The binding site on the chemotaxis protein CheA from Aquisphaera poses a problem of mixed chemistry. Its helices present a greasy patch of methionines and phenylalanines right beside a row of glutamates. A binder has to cover the nonpolar surface while leaving those acidic groups either in water or with polar partners.

The target sequence is: MAVSDANSDMFREMFFEEARELLETLDSGLSGDGPPGDSPKRWDPVYRAAHSLKGAAAMVGLAGISQQALAMEKALGQLRTGAAAWGAEISQSLGGQRARLVELIDDEEKRFRAP

The binder is a nanobody that starts as: QVQLQESGGGLVQAGGSLRLSCAASGSEFEFMLLGWYRQAPGKQREFVAISFLSRTTYAGSVKGRFTISRDNAKNTVYLQMNSLEPEDTAVYYCNVQDLDTDYWGQGTQVTVSA

Modelled complex:
Amino acid sequence: MAVSDANSDMFREMFFEEARELLETLDSGLSGDGPPGDSPKRWDPVYRAAHSLKGAAAMVGLAGISQQALAMEKALGQLRTGAAAWGAEISQSLGGQRARLVELIDDEEKRFRAP
Amino acid sequence: QVQLQESGGGLVQAGGSLRLSCAASGSEFEFMLLGWYRQAPGKQREFVAISFLSRTTYAGSVKGRFTISRDNAKNTVYLQMNSLEPEDTAVYYCNVQDLDTDYWGQGTQVTVSA
């Protein structure tokens, strides 16, 4: 048995613990007028949280989560570069994407913890 | 393809310290599963420490004495080994994993004399 197979449960446990923190960063950053600051760089921490969820989920084989995080990463990237501005339509779209990401993570965690 | 170069092994007296290093080539190191494993003569390879994202975990026998860390800018993972005991004598292997592939170093010998 490969060492990586023996440790897959541990890696997924570590992912779900980290994901909770990253989701908190997304929730905080997408609230109200967005993250603090006056420039598009204010989105850097929120963008990085989506980026981390995308990469980490892919690494532990959770492709659905990774794909949803990629969609958020792309939208946050546009905010981060100034190609898009924070407003009602983008706020509503990212809020919906965050809600879907939460559902996907909850579903996978339930499967992981089920007997 | 990831290639791994280990260093820092050697002979040390009980109670001493060593720091192992493992430099990896490749991109996206930040998201890779990083680990140290060891194999004593006549025994199976065993888990020592793993780092994934901001999380670390350790085998019970080394917890509190060993610390895994990573420097993503240098693509390097470290194992700081303190309060070494003769039972820590083994070949130590660096391990880096992504979803599809498992990469191992050639190993570095650590010998702890009584």

Everything said here about structures and binding effects rests on computation, with nothing measured. Residues are numbered sequentially along each chain, not by an antibody scheme.

At the start, binder F52 in CDR2 sits among target M14, F15, A56, M59 and V60. Binder L33, F47, I50 and Q97 cover the neighbouring surface around target M10 and F11, while binder S54 and R55 face the acidic row of target E17, E18 and E21. Each trial modifies the working design, meaning the best so far, and is compared with it.

## Trial 1

With F52A+R55F, predicted affinity decreases. Alanine removes the ring that occupies the target's hydrophobic patch, and phenylalanine cannot reproduce arginine's salt bridges to target E18 and E21. The variant has no reliable modelled pose, and either loss could be responsible. The starting design stays.

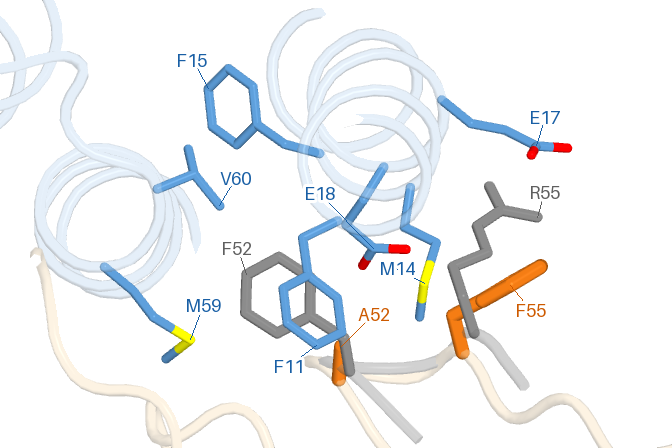
F52A+R55F near target M14, F15, E18 and M59, with old side chains in gray, new ones in orange and target residues in blue. Here and below, any dashes link polar atoms that lie close in one sampled model; only those that persist from model to model count as bonds in the text.

## Trial 2

E30L+M32F+I50L+S54E is predicted to bind worse and is dropped. Binder E30 and M32 only graze the target, whereas I50 rests against target M10, F11 and M14, and binder S54 hydrogen-bonds to target E18. Putting a glutamate next to that acid plausibly causes repulsion, though the variant cannot be placed well enough to tell.

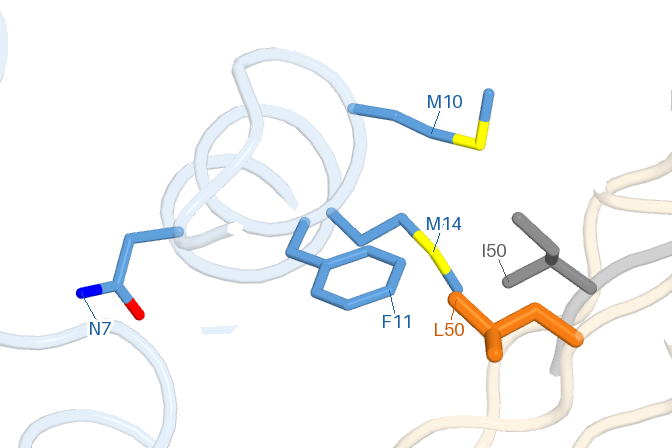
I50L beside target N7, M10, F11 and M14.

## Trial 3

Predicted affinity decreases for L33V+I50T+F52H+Q97R. The original residues all touch the target's nonpolar surface, with binder L33, I50 and Q97 gathered around target F11. Their replacements are smaller, more polar or charged, which probably suits that surface poorly. No trustworthy pose emerges, and the changes are discarded.

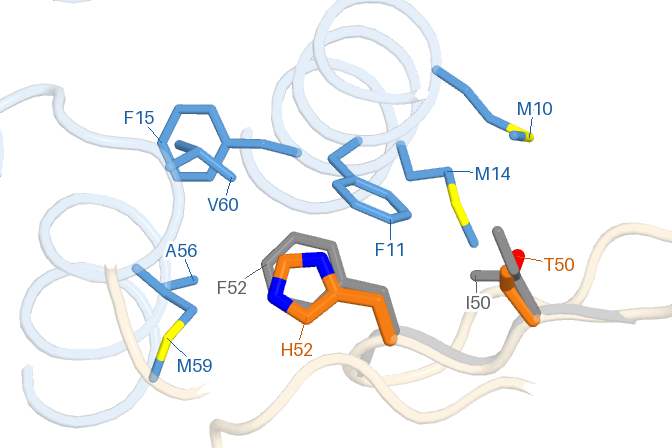
F52H+I50T laid onto the earlier design's pose, near target M10, F11, M14 and F15.

## Trial 4

The F31L+F52D+L53K+T56W variant is predicted to bind worse, so the starting design remains. Binder F31 ordinarily lies against target H51, S52 and G55, and binder L53 against target E18 and A56, while binder T56 is peripheral. Aspartate at binder position 52 would bring a charge into greasy surroundings, a likely cost, but the variant's placement is uncertain and no change is isolated.

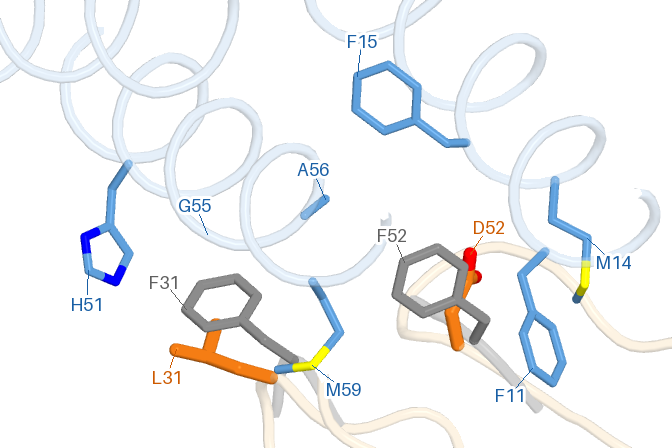
F52D+F31L overlaid on the earlier design's pose, with target M14, F15, H51 and M59.

## Trial 5

L53F+R55K leaves predicted affinity about the same. Binder F53 keeps leucine's contacts and reaches target S52, which binder F31 no longer touches. The lysine retains the salt bridge to target E21, but lacks arginine's bridge to E18 and its hydrogen bond to the E17 backbone. These gains and losses may be small or may cancel. Neither change is kept.

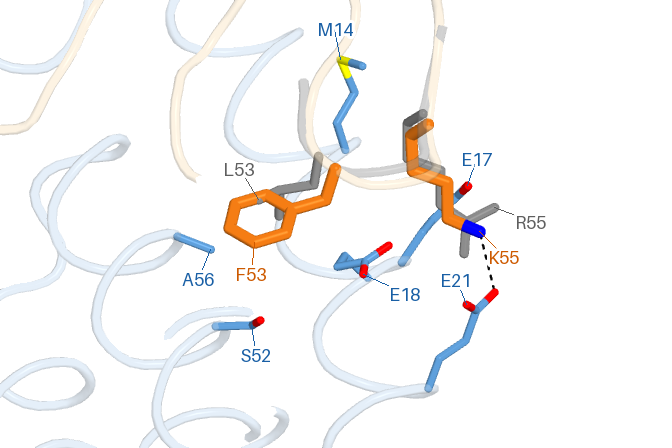
R55K+L53F alongside target E17, E18, E21 and S52.

## Trial 6

With L33I+S54T, predicted affinity increases greatly. In CDR1, isoleucine touches target F11 and M59 just as leucine does. In CDR2, threonine preserves serine's hydrogen bond to target E18 and also packs against that residue.

Both new side chains branch at the beta carbon, which may restrict their motion and tighten the fit while preserving their chemistry. Still, the contacts hardly explain so large a gain, and neither change can take sole credit. Both enter the working design.

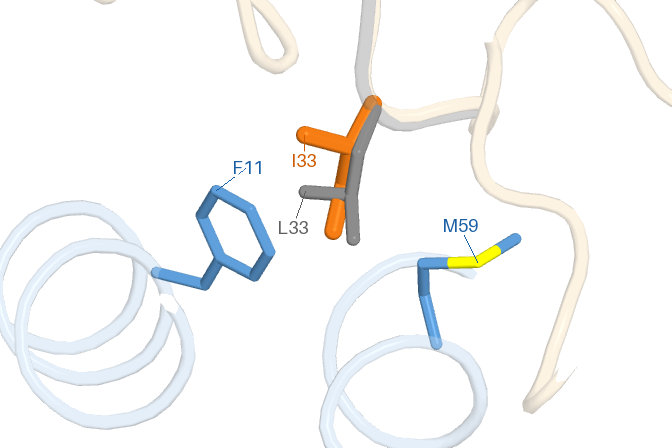
L33I next to target F11 and M59.

## Trial 7

F31V+I33W+T54R+D98L is predicted to bind far worse and is set aside. Valine removes the ring beside target H51, tryptophan may crowd the space by target F11 and M59, and arginine replaces the hydroxyl that bonds to target E18. Binder D98 has little contact to lose. Without a dependable pose, these explanations remain guesses.

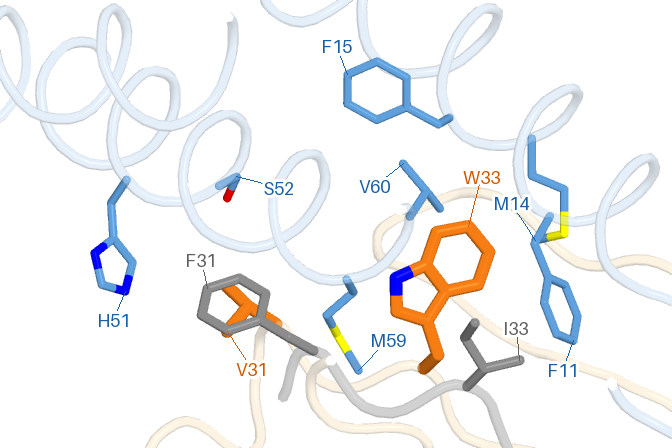
I33W+F31V with target F11, H51, S52 and M59.

## Trial 8

For F52L+T57W+Q97W+L99W, predicted affinity decreases sharply. Binder L52 still touches target M14 and F15 but no longer reaches A56, M59 or V60. Binder I33 also loses target M59, and binder T54 stops packing against target E18. The tryptophans add only contact with target E13 and a brush with A58. Extra bulk around the patch apparently cannot make up for poorer coverage of its centre, and the working design stands.

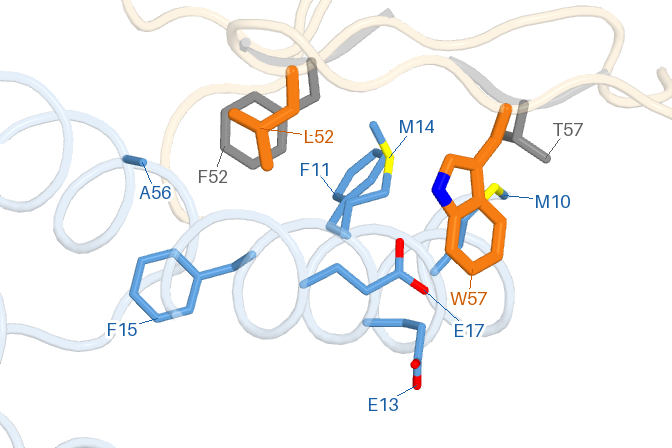
F52L+T57W near target M10, E13, M14, F15 and A56.

## Trial 9

Q97Y+D98T is predicted to bind better. In CDR3, the tyrosine keeps glutamine's contact with target F11 and extends to S4, while the threonine settles against target M59, which aspartate only skims. Less polar side chains plausibly make better neighbours for phenylalanine and methionine. The pair is carried forward together.

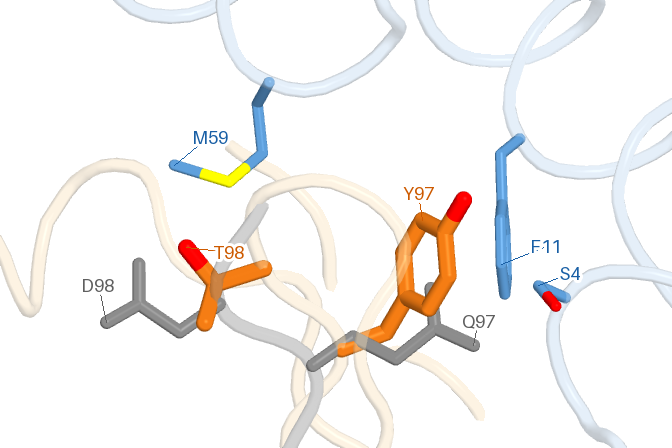
Q97Y+D98T beside target S4, F11 and M59.

## Trial 10

D102E makes essentially no difference to predicted affinity. This CDR3 aspartate touches target V3 and hydrogen-bonds to the backbone of V3 and S4, whereas glutamate rests on target M1 instead. Bonds to an exposed and probably mobile chain end may be worth little, since water competes for them. The aspartate stays.

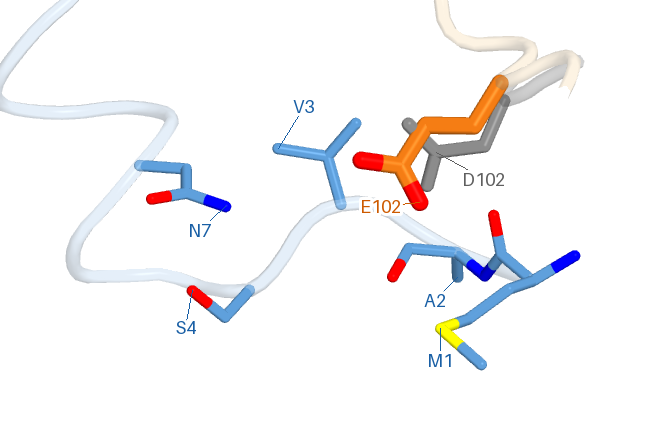
D102E by target M1, A2, V3 and S4.

## Trial 11

Y97I is predicted to bind about as well as the working design. Isoleucine keeps target F11 but gives up S4. Elsewhere, binder L99 gains contact with target M59, binder F52 loses target F15, and hydrogen bonds to target N7 and the V3 backbone disappear. The even result suggests that covering target F11 does not require an aromatic ring. Tyrosine is retained.

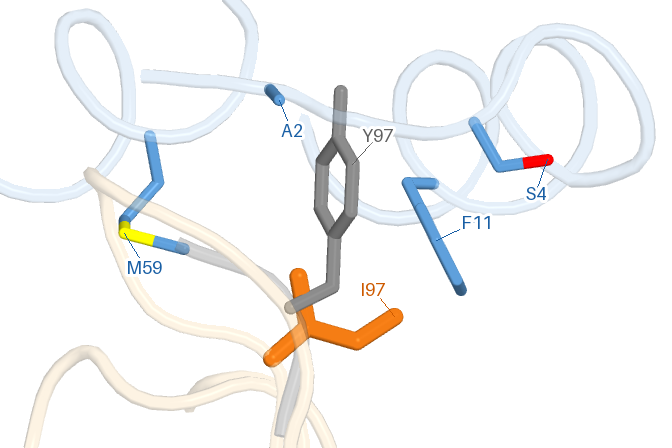
Y97I with target S4, F11 and M59.

## Trial 12

Predicted affinity decreases with T56L+Y97E. Binder position 56 scarcely meets target M14 with either side chain. The glutamate still touches target F11, but the S4 contact goes, as does binder D102's hydrogen bond to target V3. Isoleucine at position 97 tolerates those same losses, so a charge beside the target's ring is the likelier problem, although T56L may contribute. Neither is adopted.

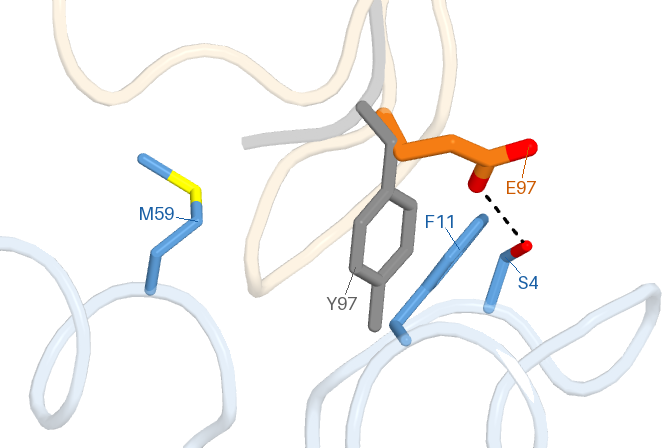
Y97E near target S4, F11 and M59.

## Trial 13

F31L+F52L+L53S+L99N is predicted to bind much worse. The nanobody shifts, leaving its L52 against target M14 and E18, away from the rest of the hydrophobic patch. Binder L31 now meets target R48 and H51, binder I33 loses target F11, and binder N99 finds no lasting partner. New polar links form, from binder S53 to target E18 and from binder R55 to target E17, but they seem not to repay the disrupted packing. The working design is unchanged.

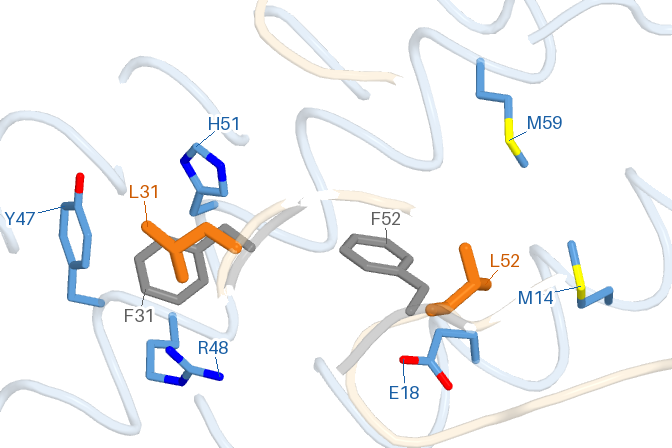
F52L+F31L with the old binder laid onto the new pose, near target M14, E18, R48 and H51.

## Trial 14

With T57R, predicted affinity increases. Like threonine, this CDR2 arginine lies against target M10 and M14, and it adds a salt bridge to E17. Arginine seems well suited to this boundary, because its hydrocarbon stem can cover methionines while its charged tip reaches an acid. The change is made alone, so the gain belongs to it, and it joins the working design.

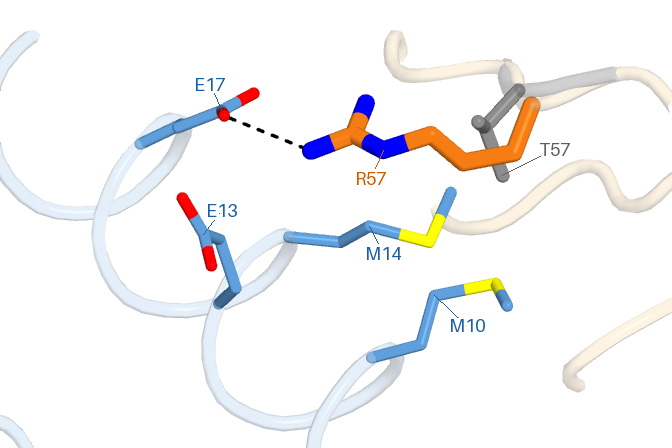
T57R among target M10, E13, M14 and E17.

## Trial 15

M32W+L53G+R55Q+D102E is predicted to bind better and becomes the working design. Binder Q55 replaces arginine's salt bridges with hydrogen bonds to target E18 and E21, and binder T54 gains its own bond to target E21. Binder L99 closes onto target A58 and M59, while contacts lapse between binder T98 and target M59 and between binder F31 and target S52.

The new W32, G53 and E102 make only glancing contact. Glycine may let CDR2 settle into a better hydrogen-bonding arrangement, but the contributions cannot be separated, beyond noting that D102E is neutral alone in trial 10.

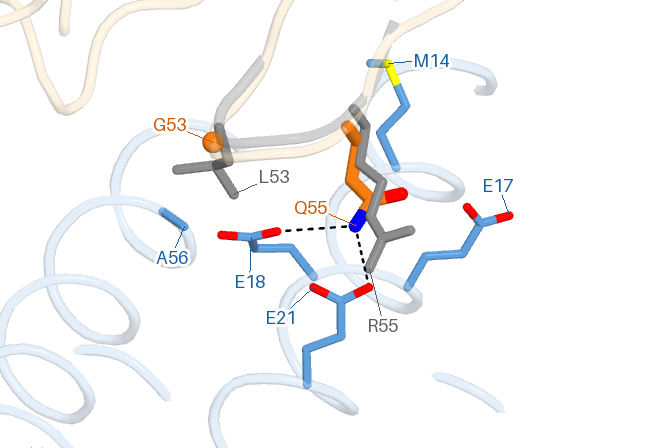
R55Q+L53G beside target M14, E17, E18 and E21.

## Trial 16

Predicted affinity decreases for Q55L. Leucine covers target M14, E17 and E18 as glutamine does, but cannot hydrogen-bond to E18 or E21. Binder T54 also loses its bond to target E21 and binder F47 loses target M10, though binder Y97 gains a bond to target N7. Packing alone appears insufficient beside these carboxylates, and glutamine stays.

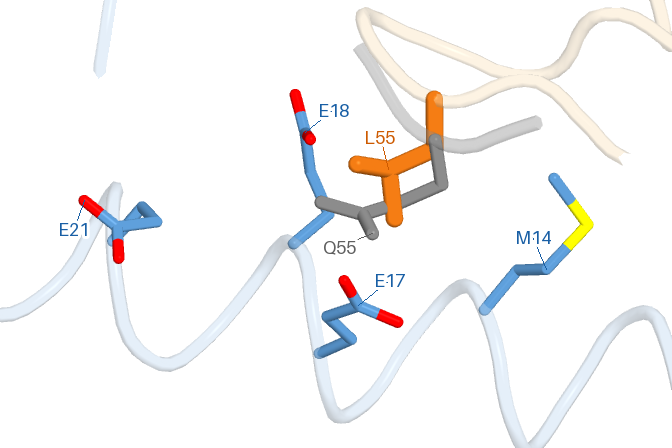
Q55L facing target M14, E17, E18 and E21.

## Trial 17

F52V+Q55K is predicted to bind worse and is not kept. Valine touches only target F11 and M14, without phenylalanine's reach to F15, A56, M59 and V60. Lysine forms a salt bridge to target E21, but glutamine's hydrogen bonds vanish, along with the one from binder T54 to target E21. Since lysine is tolerated in trial 5, albeit in a different loop context, the missing ring is the stronger suspect.

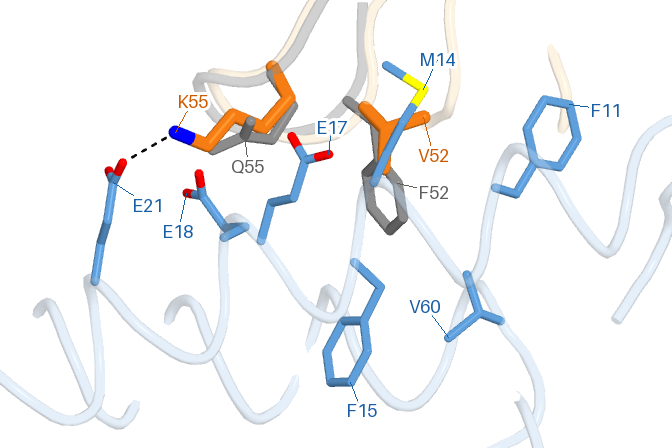
Q55K+F52V with target F11, M14, F15, E18 and E21.

## The resulting design

The best design overall comes from trial 15 and is predicted to bind far better than the start, with a confidently modelled interface. It carries M32W+L33I+L53G+S54T+R55Q+T57R+Q97Y+D98T+D102E.

Its sequence is: QVQLQESGGGLVQAGGSLRLSCAASGSEFEFWILGWYRQAPGKQREFVAISFGTQTRYAGSVKGRFTISRDNAKNTVYLQMNSLEPEDTAVYYCNVYTLDTEYWGQGTQVTVSA

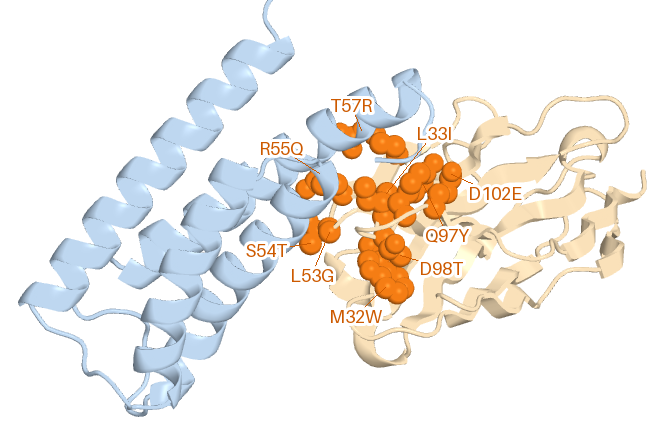
The whole final complex, with the target in pale blue, the binder in pale orange and side chains that differ from the start as orange spheres.

## What this target wants

The predictions favor a hydrophobic centre built on phenylalanine at binder position 52, spanning from target M14 and F15 to A56, M59 and V60. Every variant lacking it is predicted to bind worse, although each carries other changes too. Around it, binder I33, F47 and I50 cover target M10, F11 and M59, and either tyrosine or isoleucine serves at binder position 97. Binder F31 and L99 extend the cover toward target H51 and A58.

Along the acidic row, the predictions favor hydrogen-bond donors that also pack: threonine at binder position 54 and glutamine at 55 for target E18 and E21, and arginine at binder position 57 for target E17. Binder positions 53 and 102 look more forgiving.

They argue against a purely nonpolar residue at binder position 55. Less directly, they also disfavor an acid facing target E18, a charge against target F11, excess bulk at binder position 33, and anything smaller or more polar in place of binder F52.